The binder covers a largely nonpolar surface of cytochrome c-551, a bacterial electron carrier. The site combines a short helical patch, a neighboring threonine-valine loop, and a longer loop rich in alanine and proline. All structures and binding effects described here are inferred by computation, and none has been measured.

Target sequence: MAHADVTQLLQNNACTACHQPAARTVGPSWQEIAQRYGDGSKSAEQLGSSIKSGSSGSWGAIPMPAQAQLSDADATSIAEWILTAPHQ

Starting binder, 89 residues: ESLVKKYGLTKSDAKFMERVHKLTGGKPLSMYKLAMKHPKLAKAYKDFEKEIKKEGLDVSEKQAKKAFIVIIGQALANLNGNFHFHFNQ

The two are predicted to dock like this:
Amino acid sequence: MAHADVTQLLQNNACTACHQPAARTVGPSWQEIAQRYGDGSKSAEQLGSSIKSGSSGSWGAIPMPAQAQLSDADATSIAEWILTAPHQ
Amino acid sequence: ESLVKKYGLTKSDAKFMERVHKLTGGKPLSMYKLAMKHPKLAKAYKDFEKEIKKEGLDVSEKQAKKAFIVIIGQALANLNGNFHFHFNQ
């Protein structure tokens, strides 16, 4: 079991307050994010960089603030997990 | 960045939220109750509620409050780069 424990990362960083597996709440679902970038337009590293820097306007009027506390490795692990979200 | 500019958030506001976090043990609903005593944060939450309604999102009041606290808390932590909020629950 060598992957980062993404469940722990999601909990430690309160990601599920805004993101659910399949239902849009305050933020896009993990499935919606995977569908947008599943065409290969972003790699896991690129999506992880977007997570760290935050976004506004990409998913509606409610911004995702920068997650500056995440390491590059942790952000990439979360992004990789999101891109495989159909297993959730 | 954009939340900080939109609501004129300062390091003083971040310090207020740090005290709120300490007093509540990082529980978002408890933090919400104290945050609403701060006029800037109360206004920001009112706008957040409007946005949820405008976008037709089916979000419970409890989840809206938690999400708001996580979002605004992260923006305040980013402003003051030498602390972070750990949210319980």

At the start, binder helix 4 lies against target Val26, Ala61 and Ile62, while helix 5 reaches from target Ala14, Ala17 and Cys18 to Pro65 through Gln69. Each candidate is built on and compared with the baseline, the best design so far. Residues belong to the binder unless marked as the target's.

## Candidate 1

The mutations are p.Lys6Arg + p.Gln89Met, in helix 1 and at the C-terminus. Neither original residue has a steady target contact. The pair is predicted to be beneficial and becomes the baseline. Arg6 hydrogen-bonds to the backbone of target Ala61, and Met89 packs against target Ala14 and Ala17. Arginine offers more hydrogen-bond donors than lysine, and methionine suits small nonpolar neighbors, so either could contribute.

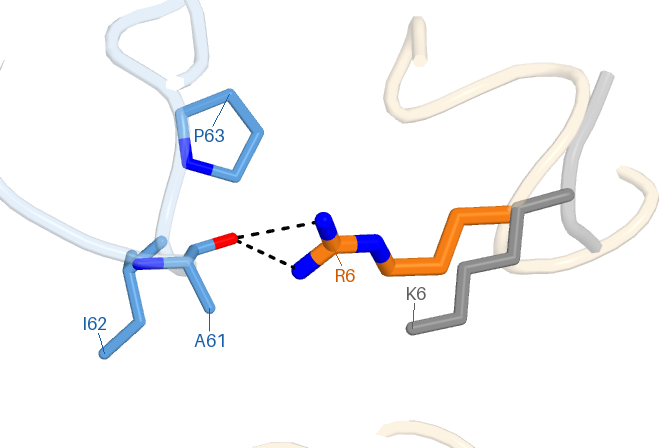
The p.Lys6Arg site beside target Ala61, Ile62 and Pro63, with the old side chain gray, the new one orange and target residues blue. Dashes in these pictures mark polar contacts in a single prediction; only those that persist from model to model count as bonds in the text.

## Candidate 2

With p.Met89Gly, the side chain resting on target Ala14 and Ala17 is removed. This is expected to reduce affinity, so Met89 stays. Glycine makes no lasting contact, which suggests that covering the two alanines is useful.

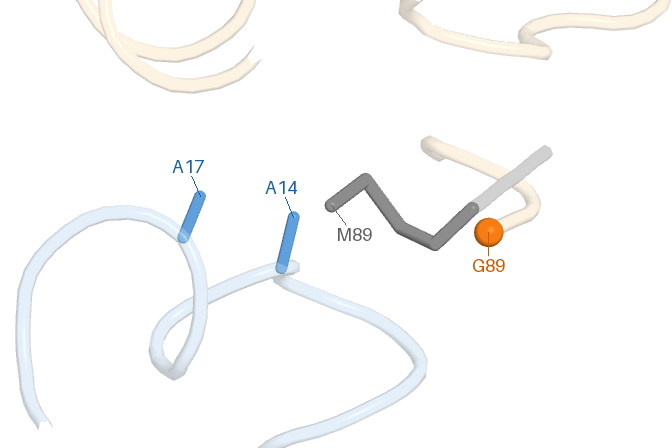
Position 89 in p.Met89Gly, with target Ala14 and Ala17.

## Candidate 3

Two adjacent loop residues change in p.Asp58Asn + p.Val59Ile. Asp58 has no steady contact, while Val59 touches target Thr25 and Val26. The result is predicted to be neutral, and the baseline stands. Asn58 remains unengaged, and Ile59 keeps only target Thr25. The loop seems to tolerate these conservative swaps.

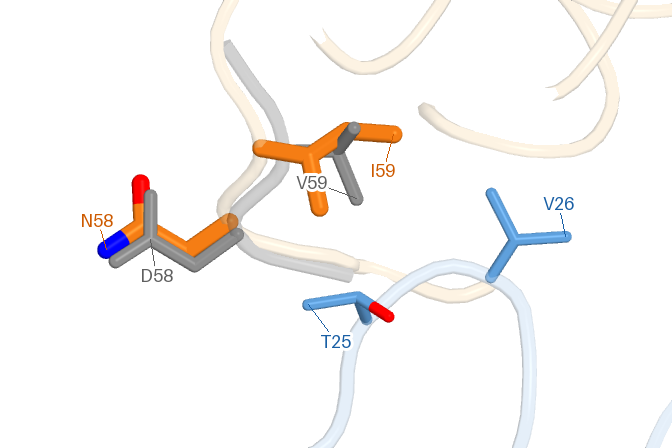
The p.Asp58Asn + p.Val59Ile sites near target Thr25 and Val26.

## Candidate 4

This candidate carries p.Ile52Val + p.Ala67Asp + p.Ile71Lys + p.Met89Arg. Ile52 grazes target Val26 and Ile62, Ala67 sits on target Val26, Ile71 meets target Cys18 and Pro65, and Met89 covers target Ala14 and Ala17. A large loss is predicted, and the set is dropped. No reliable binding arrangement emerges. Three nonpolar contact residues become charged, and burying charges without partners is probably costly.

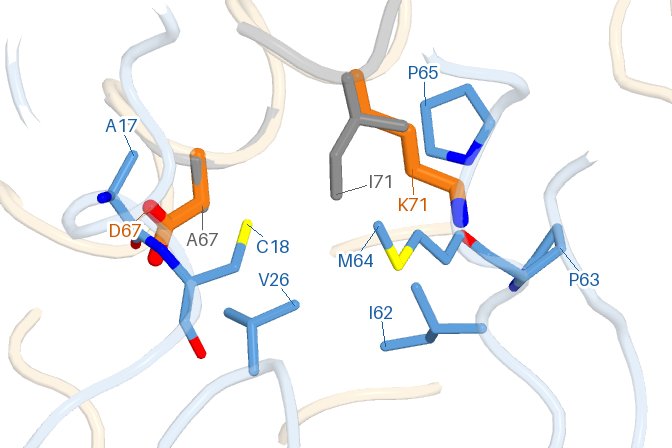
The p.Ala67Asp and p.Ile71Lys sites, overlaid on the earlier design's pose, with target Ala17, Cys18, Val26 and Ile62 through Pro65.

## Candidate 5

In p.Leu3Phe + p.Phe48Ala, the outgoing Leu3 contacts target Pro63, and Phe48 in helix 4 contacts target Val26 and Ile62. By the model, this candidate is less likely to bind, and it is set aside. Its placement on the target is uncertain. Alanine may leave a gap where the ring bridged two target loops, though the bulkier residue at position 3 could also interfere.

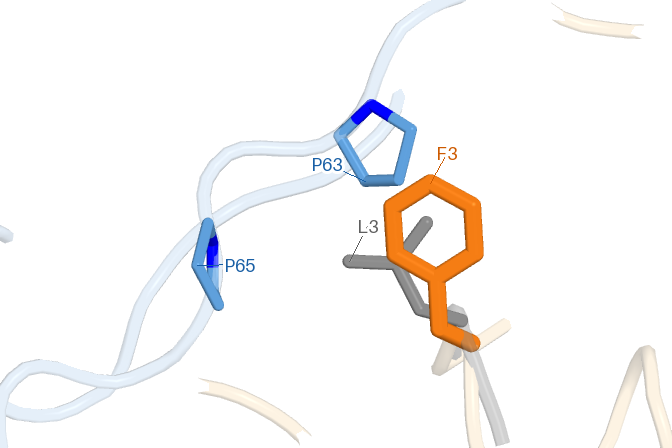
The p.Leu3Phe site with target Pro63 and Pro65.

## Candidate 6

Both residues replaced in p.Phe48Leu + p.Ala67Arg lie against target Val26, and Phe48 also reaches target Ile62. The combination is predicted to be strongly deleterious and is not kept. The model cannot dock it with confidence. A long, charged arginine plausibly fails to fit where a methyl group sat, and leucine may fill the ring's space poorly.

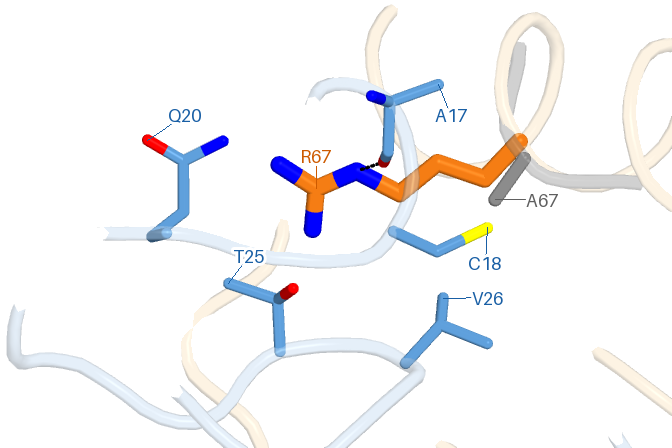
The p.Ala67Arg site among target Ala17, Cys18, Gln20, Thr25 and Val26.

## Candidate 7

Next comes p.Arg6Met + p.Glu51Ile + p.Ala67Lys + p.Val70Ala. Arg6 bonds to the backbone of target Ala61, Glu51 lies on target Ala61 and Ile62, Ala67 on target Val26, and Val70 on target Ala14 and Ala17. Affinity is expected to fall sharply, so the baseline holds. There is no dependable pose to inspect. As in candidates 4 and 6, a larger, charged residue replaces Ala67, making that position a suspect, although it never changes alone.

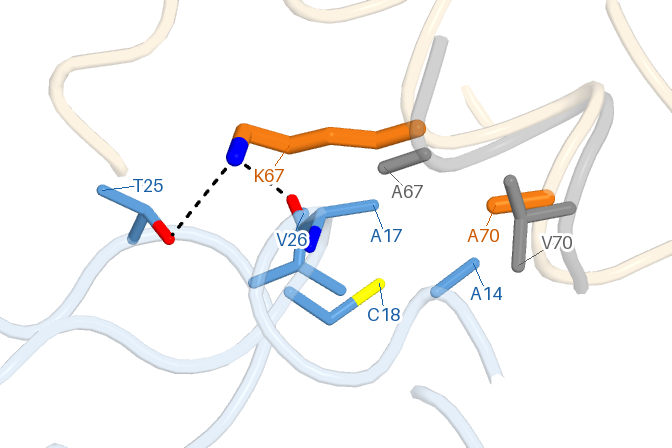
The p.Ala67Lys and p.Val70Ala sites with target Ala14, Ala17, Cys18, Thr25 and Val26.

## Candidate 8

Here the mutations are p.Arg6Glu + p.Glu55Phe + p.Asp58Asn + p.Phe87Tyr. Arg6 and Glu55 both hydrogen-bond to the backbone of target Ala61, and Glu55 also packs on target Gly60 and Ala61. Phe87 touches target Ala14, while Asp58 is unengaged. The predicted loss rules out the set. The pose is unresolved, perhaps because both side chains that held this stretch of backbone are replaced.

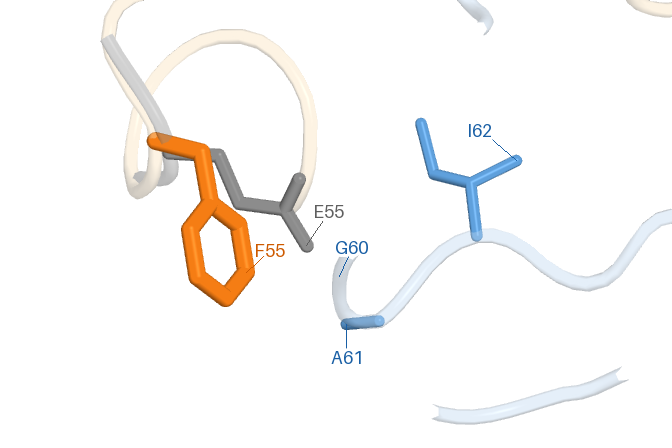
The p.Glu55Phe site beside target Gly60, Ala61 and Ile62.

## Candidate 9

The set p.Phe48Arg + p.Asp58Glu + p.Asn78Asp + p.Met89Glu alters the unengaged Asp58 and three contact residues. Phe48 meets target Val26 and Ile62, Asn78 packs on target Ala66 and bonds to its backbone, and Met89 covers target Ala14 and Ala17. The candidate is far less likely to bind, by the model, and is discarded. No convincing complex forms. Charges probably suit the two nonpolar patches badly, and aspartate lacks asparagine's hydrogen-bond donor.

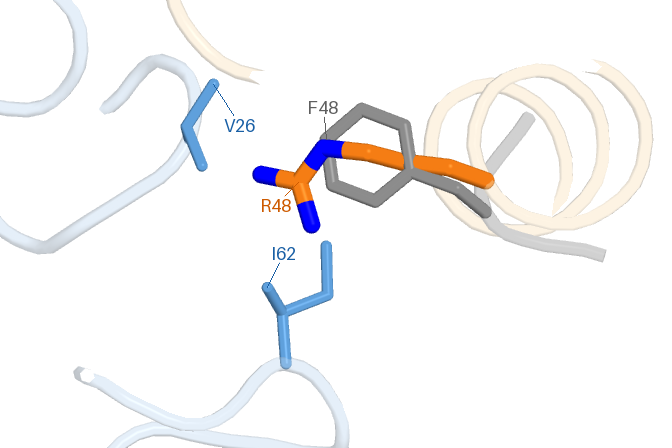
The p.Phe48Arg site with target Val26 and Ile62.

## Candidate 10

In p.Glu55Met + p.His86Ala, Glu55 starts out packed on target Gly60 and Ala61 and bonded to the latter's backbone, while His86 only brushes target Asn12. The pair is predicted to be deleterious and is left behind. Met55 touches target Gly60 and Ile62 without the hydrogen bond, Ala86 has no steady contact, and Val59 loses target Val26. Nonpolar packing at position 55 seems a poor substitute for a polar link.

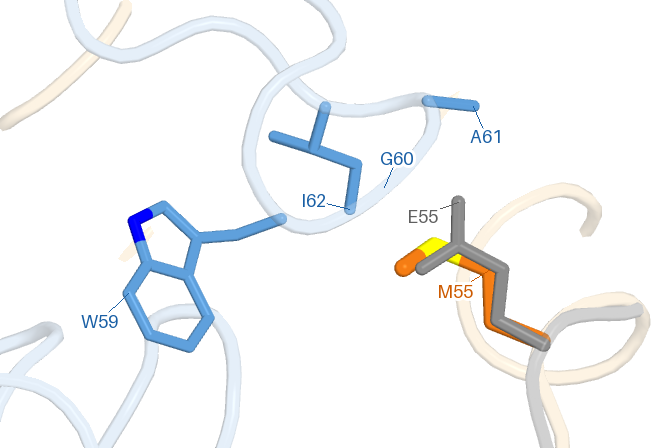
The p.Glu55Met site against target Trp59 through Ile62.

## Candidate 11

The pair p.Phe48Trp + p.Leu57Lys changes the ring on target Val26 and Ile62, along with a loop leucine that lightly touches those residues and target Arg24 and Thr25. Reduced affinity is expected, and neither mutation is retained. Trp48 keeps only target Val26, and Lys57 makes no steady contact. Glu55 loses its packing on target Gly60 and Ala61, and Val59 loses target Val26. The larger ring may shift helix 4, or lysine may unsettle the following loop.

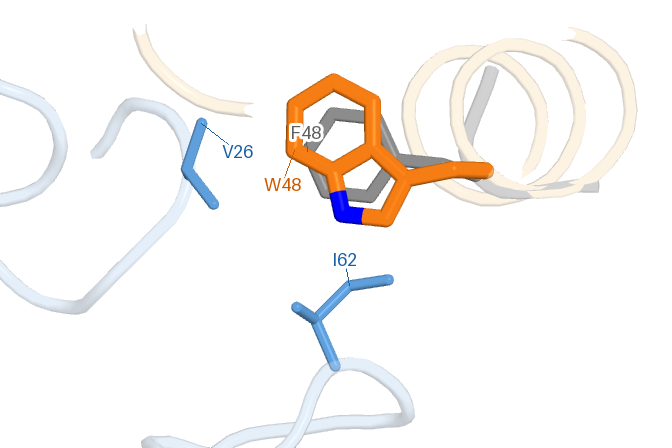
The p.Phe48Trp site beside target Val26 and Ile62.

## Candidate 12

This candidate is p.His21Ala + p.Gln74Asn. His21 in helix 2 has no steady target contact. Gln74 in helix 5 packs on target Pro65 and Gln67 and hydrogen-bonds to target Gln69 and the backbone of target Ala66. The model predicts a loss, leaving the baseline unchanged. Ala21 is also unengaged, and Asn74 retains only target Pro65. One carbon shorter, the amide probably cannot reach its partners.

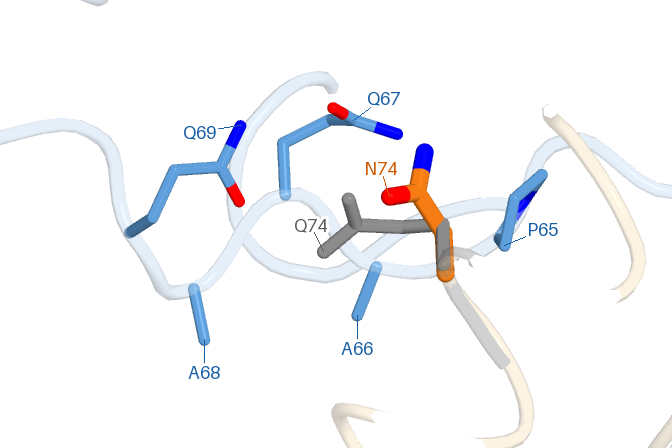
The p.Gln74Asn site along target Pro65 through Gln69.

## Candidate 13

With p.Leu3Pro + p.Glu51Asp, the residues replaced are Leu3, on target Pro63, and Glu51, on target Ala61 and Ile62. Together the mutations are expected to enhance affinity, and they enter the baseline. Pro3 meets both target Pro63 and Pro65, while Asp51 keeps target Ile62. Arg6 gains packing on target Ala61, and Leu57 on target Arg24 and Val26, although Gln74 loses its bond to target Ala66. Proline is often tolerated at the start of a helix, and the two compact side chains may allow closer seating.

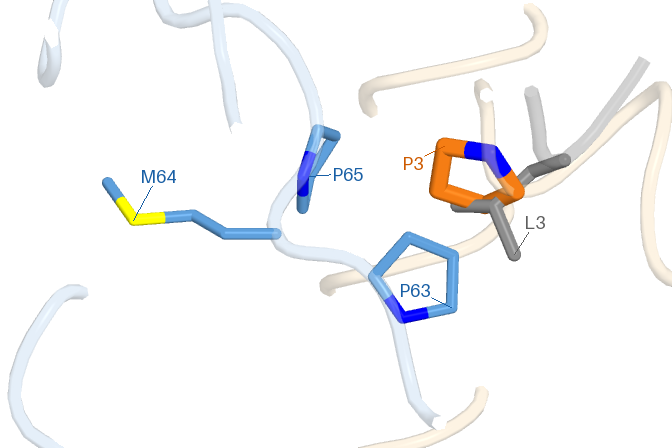
The p.Leu3Pro site with target Pro63, Met64 and Pro65.

## Candidate 14

The single mutation p.Glu55Asp shortens the acid that packs on target Gly60 and Ala61 and bonds to the latter's backbone. A gain is predicted, making this the baseline. Asp55 preserves those contacts, and Asp51 now also touches target Ala61, while Val59 loses target Val26. A shorter, less flexible side chain may make the same hydrogen bond at a smaller cost in mobility.

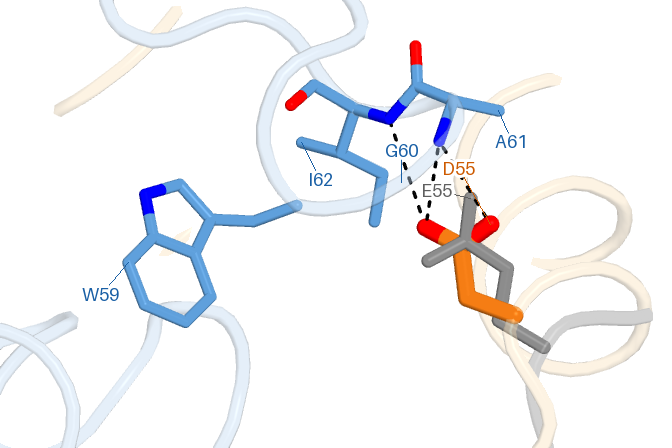
The p.Glu55Asp site next to target Trp59 through Ile62.

## Candidate 15

The mutations are p.Ser2Thr + p.Val20Ala + p.Lys40Arg + p.Phe83Leu. Ser2 skims target Pro63, Val20 and Lys40 have no steady contacts, and Phe83 rests on target Ala68 and Gln69. The model finds this candidate more likely to bind, and all four are carried forward. Thr2 still skims target Pro63, and the other three are unengaged. His84 now packs on target Gln69, and Gln74 regains its bond to target Ala66. The benefit may be indirect, since the new side chains' own contacts do not explain it.

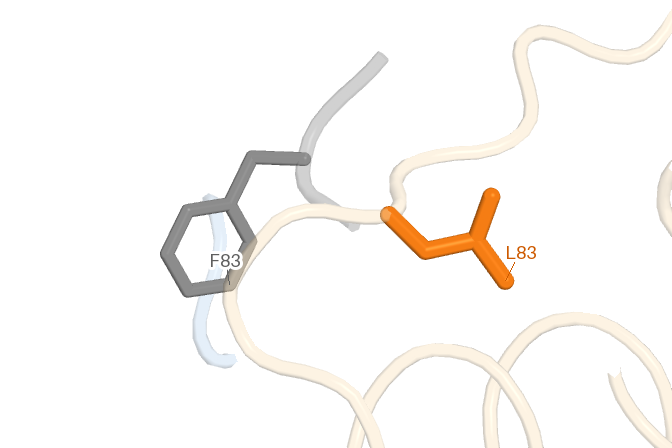
The p.Phe83Leu site, with the old binder overlaid on the new pose and no target residue near enough to draw.

## Candidate 16

In p.Glu1Asp + p.Pro3Leu + p.Tyr7Val + p.Phe87Met, most changes fall near the N-terminus. The backbone of Glu1 bonds to target Ser56, Pro3 packs on target Pro63 and Pro65, Tyr7 grazes target Ile62 and Pro63, and Phe87 touches target Ala14. The set is predicted to be highly deleterious and is rejected. Met87 keeps its partner, but Asp1 and Leu3 barely reach the target and Val7 disengages. Arg6 loses its hold on target Ala61 and Pro63, suggesting that helix 1 loosens as a unit.

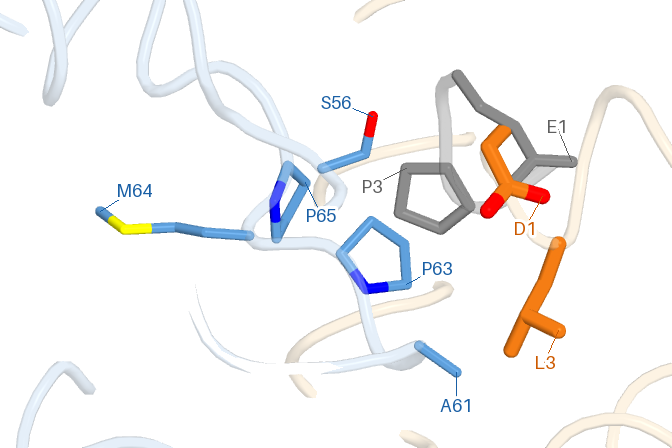
The p.Glu1Asp and p.Pro3Leu sites with target Ser56, Ala61 and Pro63 through Pro65.

## Candidate 17

This candidate combines p.Pro3Tyr + p.Ile52Val + p.Val70Ala + p.Ala75Leu. Pro3 lies on target Pro63 and Pro65, and Val70 on target Ala14 and Ala17. Ile52 and Ala75 lightly touch target Ile62 and Pro65, respectively. The predicted loss is large, and the baseline remains. Val52 and Leu75 pack on those partners, and Asp55 gains a bond to the backbone of target Ile62. However, Tyr3 keeps only target Pro63, Ala70 barely reaches the alanines, and Glu1 and Arg6 lose their hydrogen bonds. Displacing helix 1 and shrinking Val70 may outweigh the added contacts.

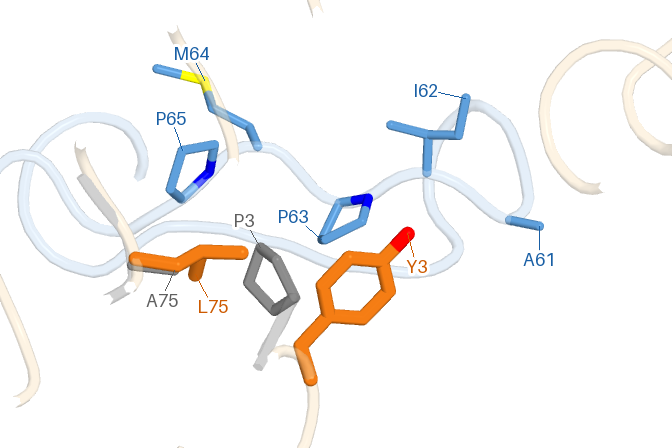
The p.Pro3Tyr and p.Ala75Leu sites along target Ala61 through Pro65.

## Final design and target preferences

Candidate 15 is the best overall, with a confidently modelled interface and a large predicted gain over the start. It carries p.Ser2Thr + p.Leu3Pro + p.Lys6Arg + p.Val20Ala + p.Lys40Arg + p.Glu51Asp + p.Glu55Asp + p.Phe83Leu + p.Gln89Met.

Final sequence: ETPVKRYGLTKSDAKFMERAHKLTGGKPLSMYKLAMKHPRLAKAYKDFEKDIKKDGLDVSEKQAKKAFIVIIGQALANLNGNLHFHFNM

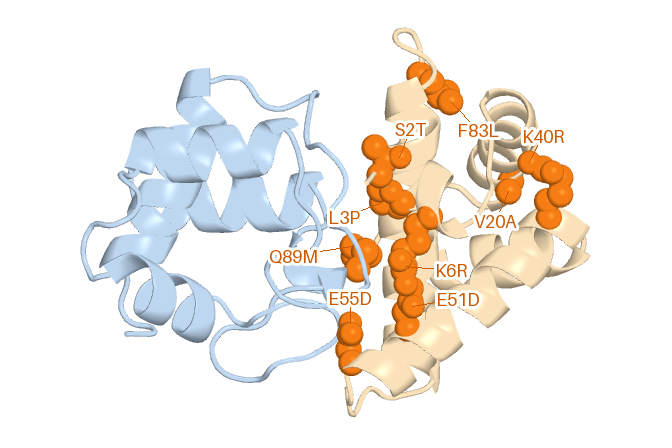
The final complex, with the target pale blue, the binder pale orange and side chains that differ from the start as orange spheres.

The predictions favor closely fitted nonpolar side chains: Phe48 across target Val26 and Ile62, a small Ala67 against target Val26, Ile71 on target Cys18 and Pro65, and Pro3 on target Pro63 and Pro65. Val70, Phe87 and Met89 cover the helical patch around target Ala14.

They also favor polar groups of suitable length along the target's exposed loop backbone. Arg6 and the short Asp55 bond to target Ala61, with Asp51 packed alongside, while Gln74 and Asn78 bond to target Ala66.

The evidence is most direct for Asp55 and Met89, since other positions change only in combinations. With that caution, the predictions argue against charges at positions 48, 67, 71 and 89, resizing Phe48, bulky residues at position 3, shortening Gln74, and trading backbone hydrogen bonds for nonpolar bulk.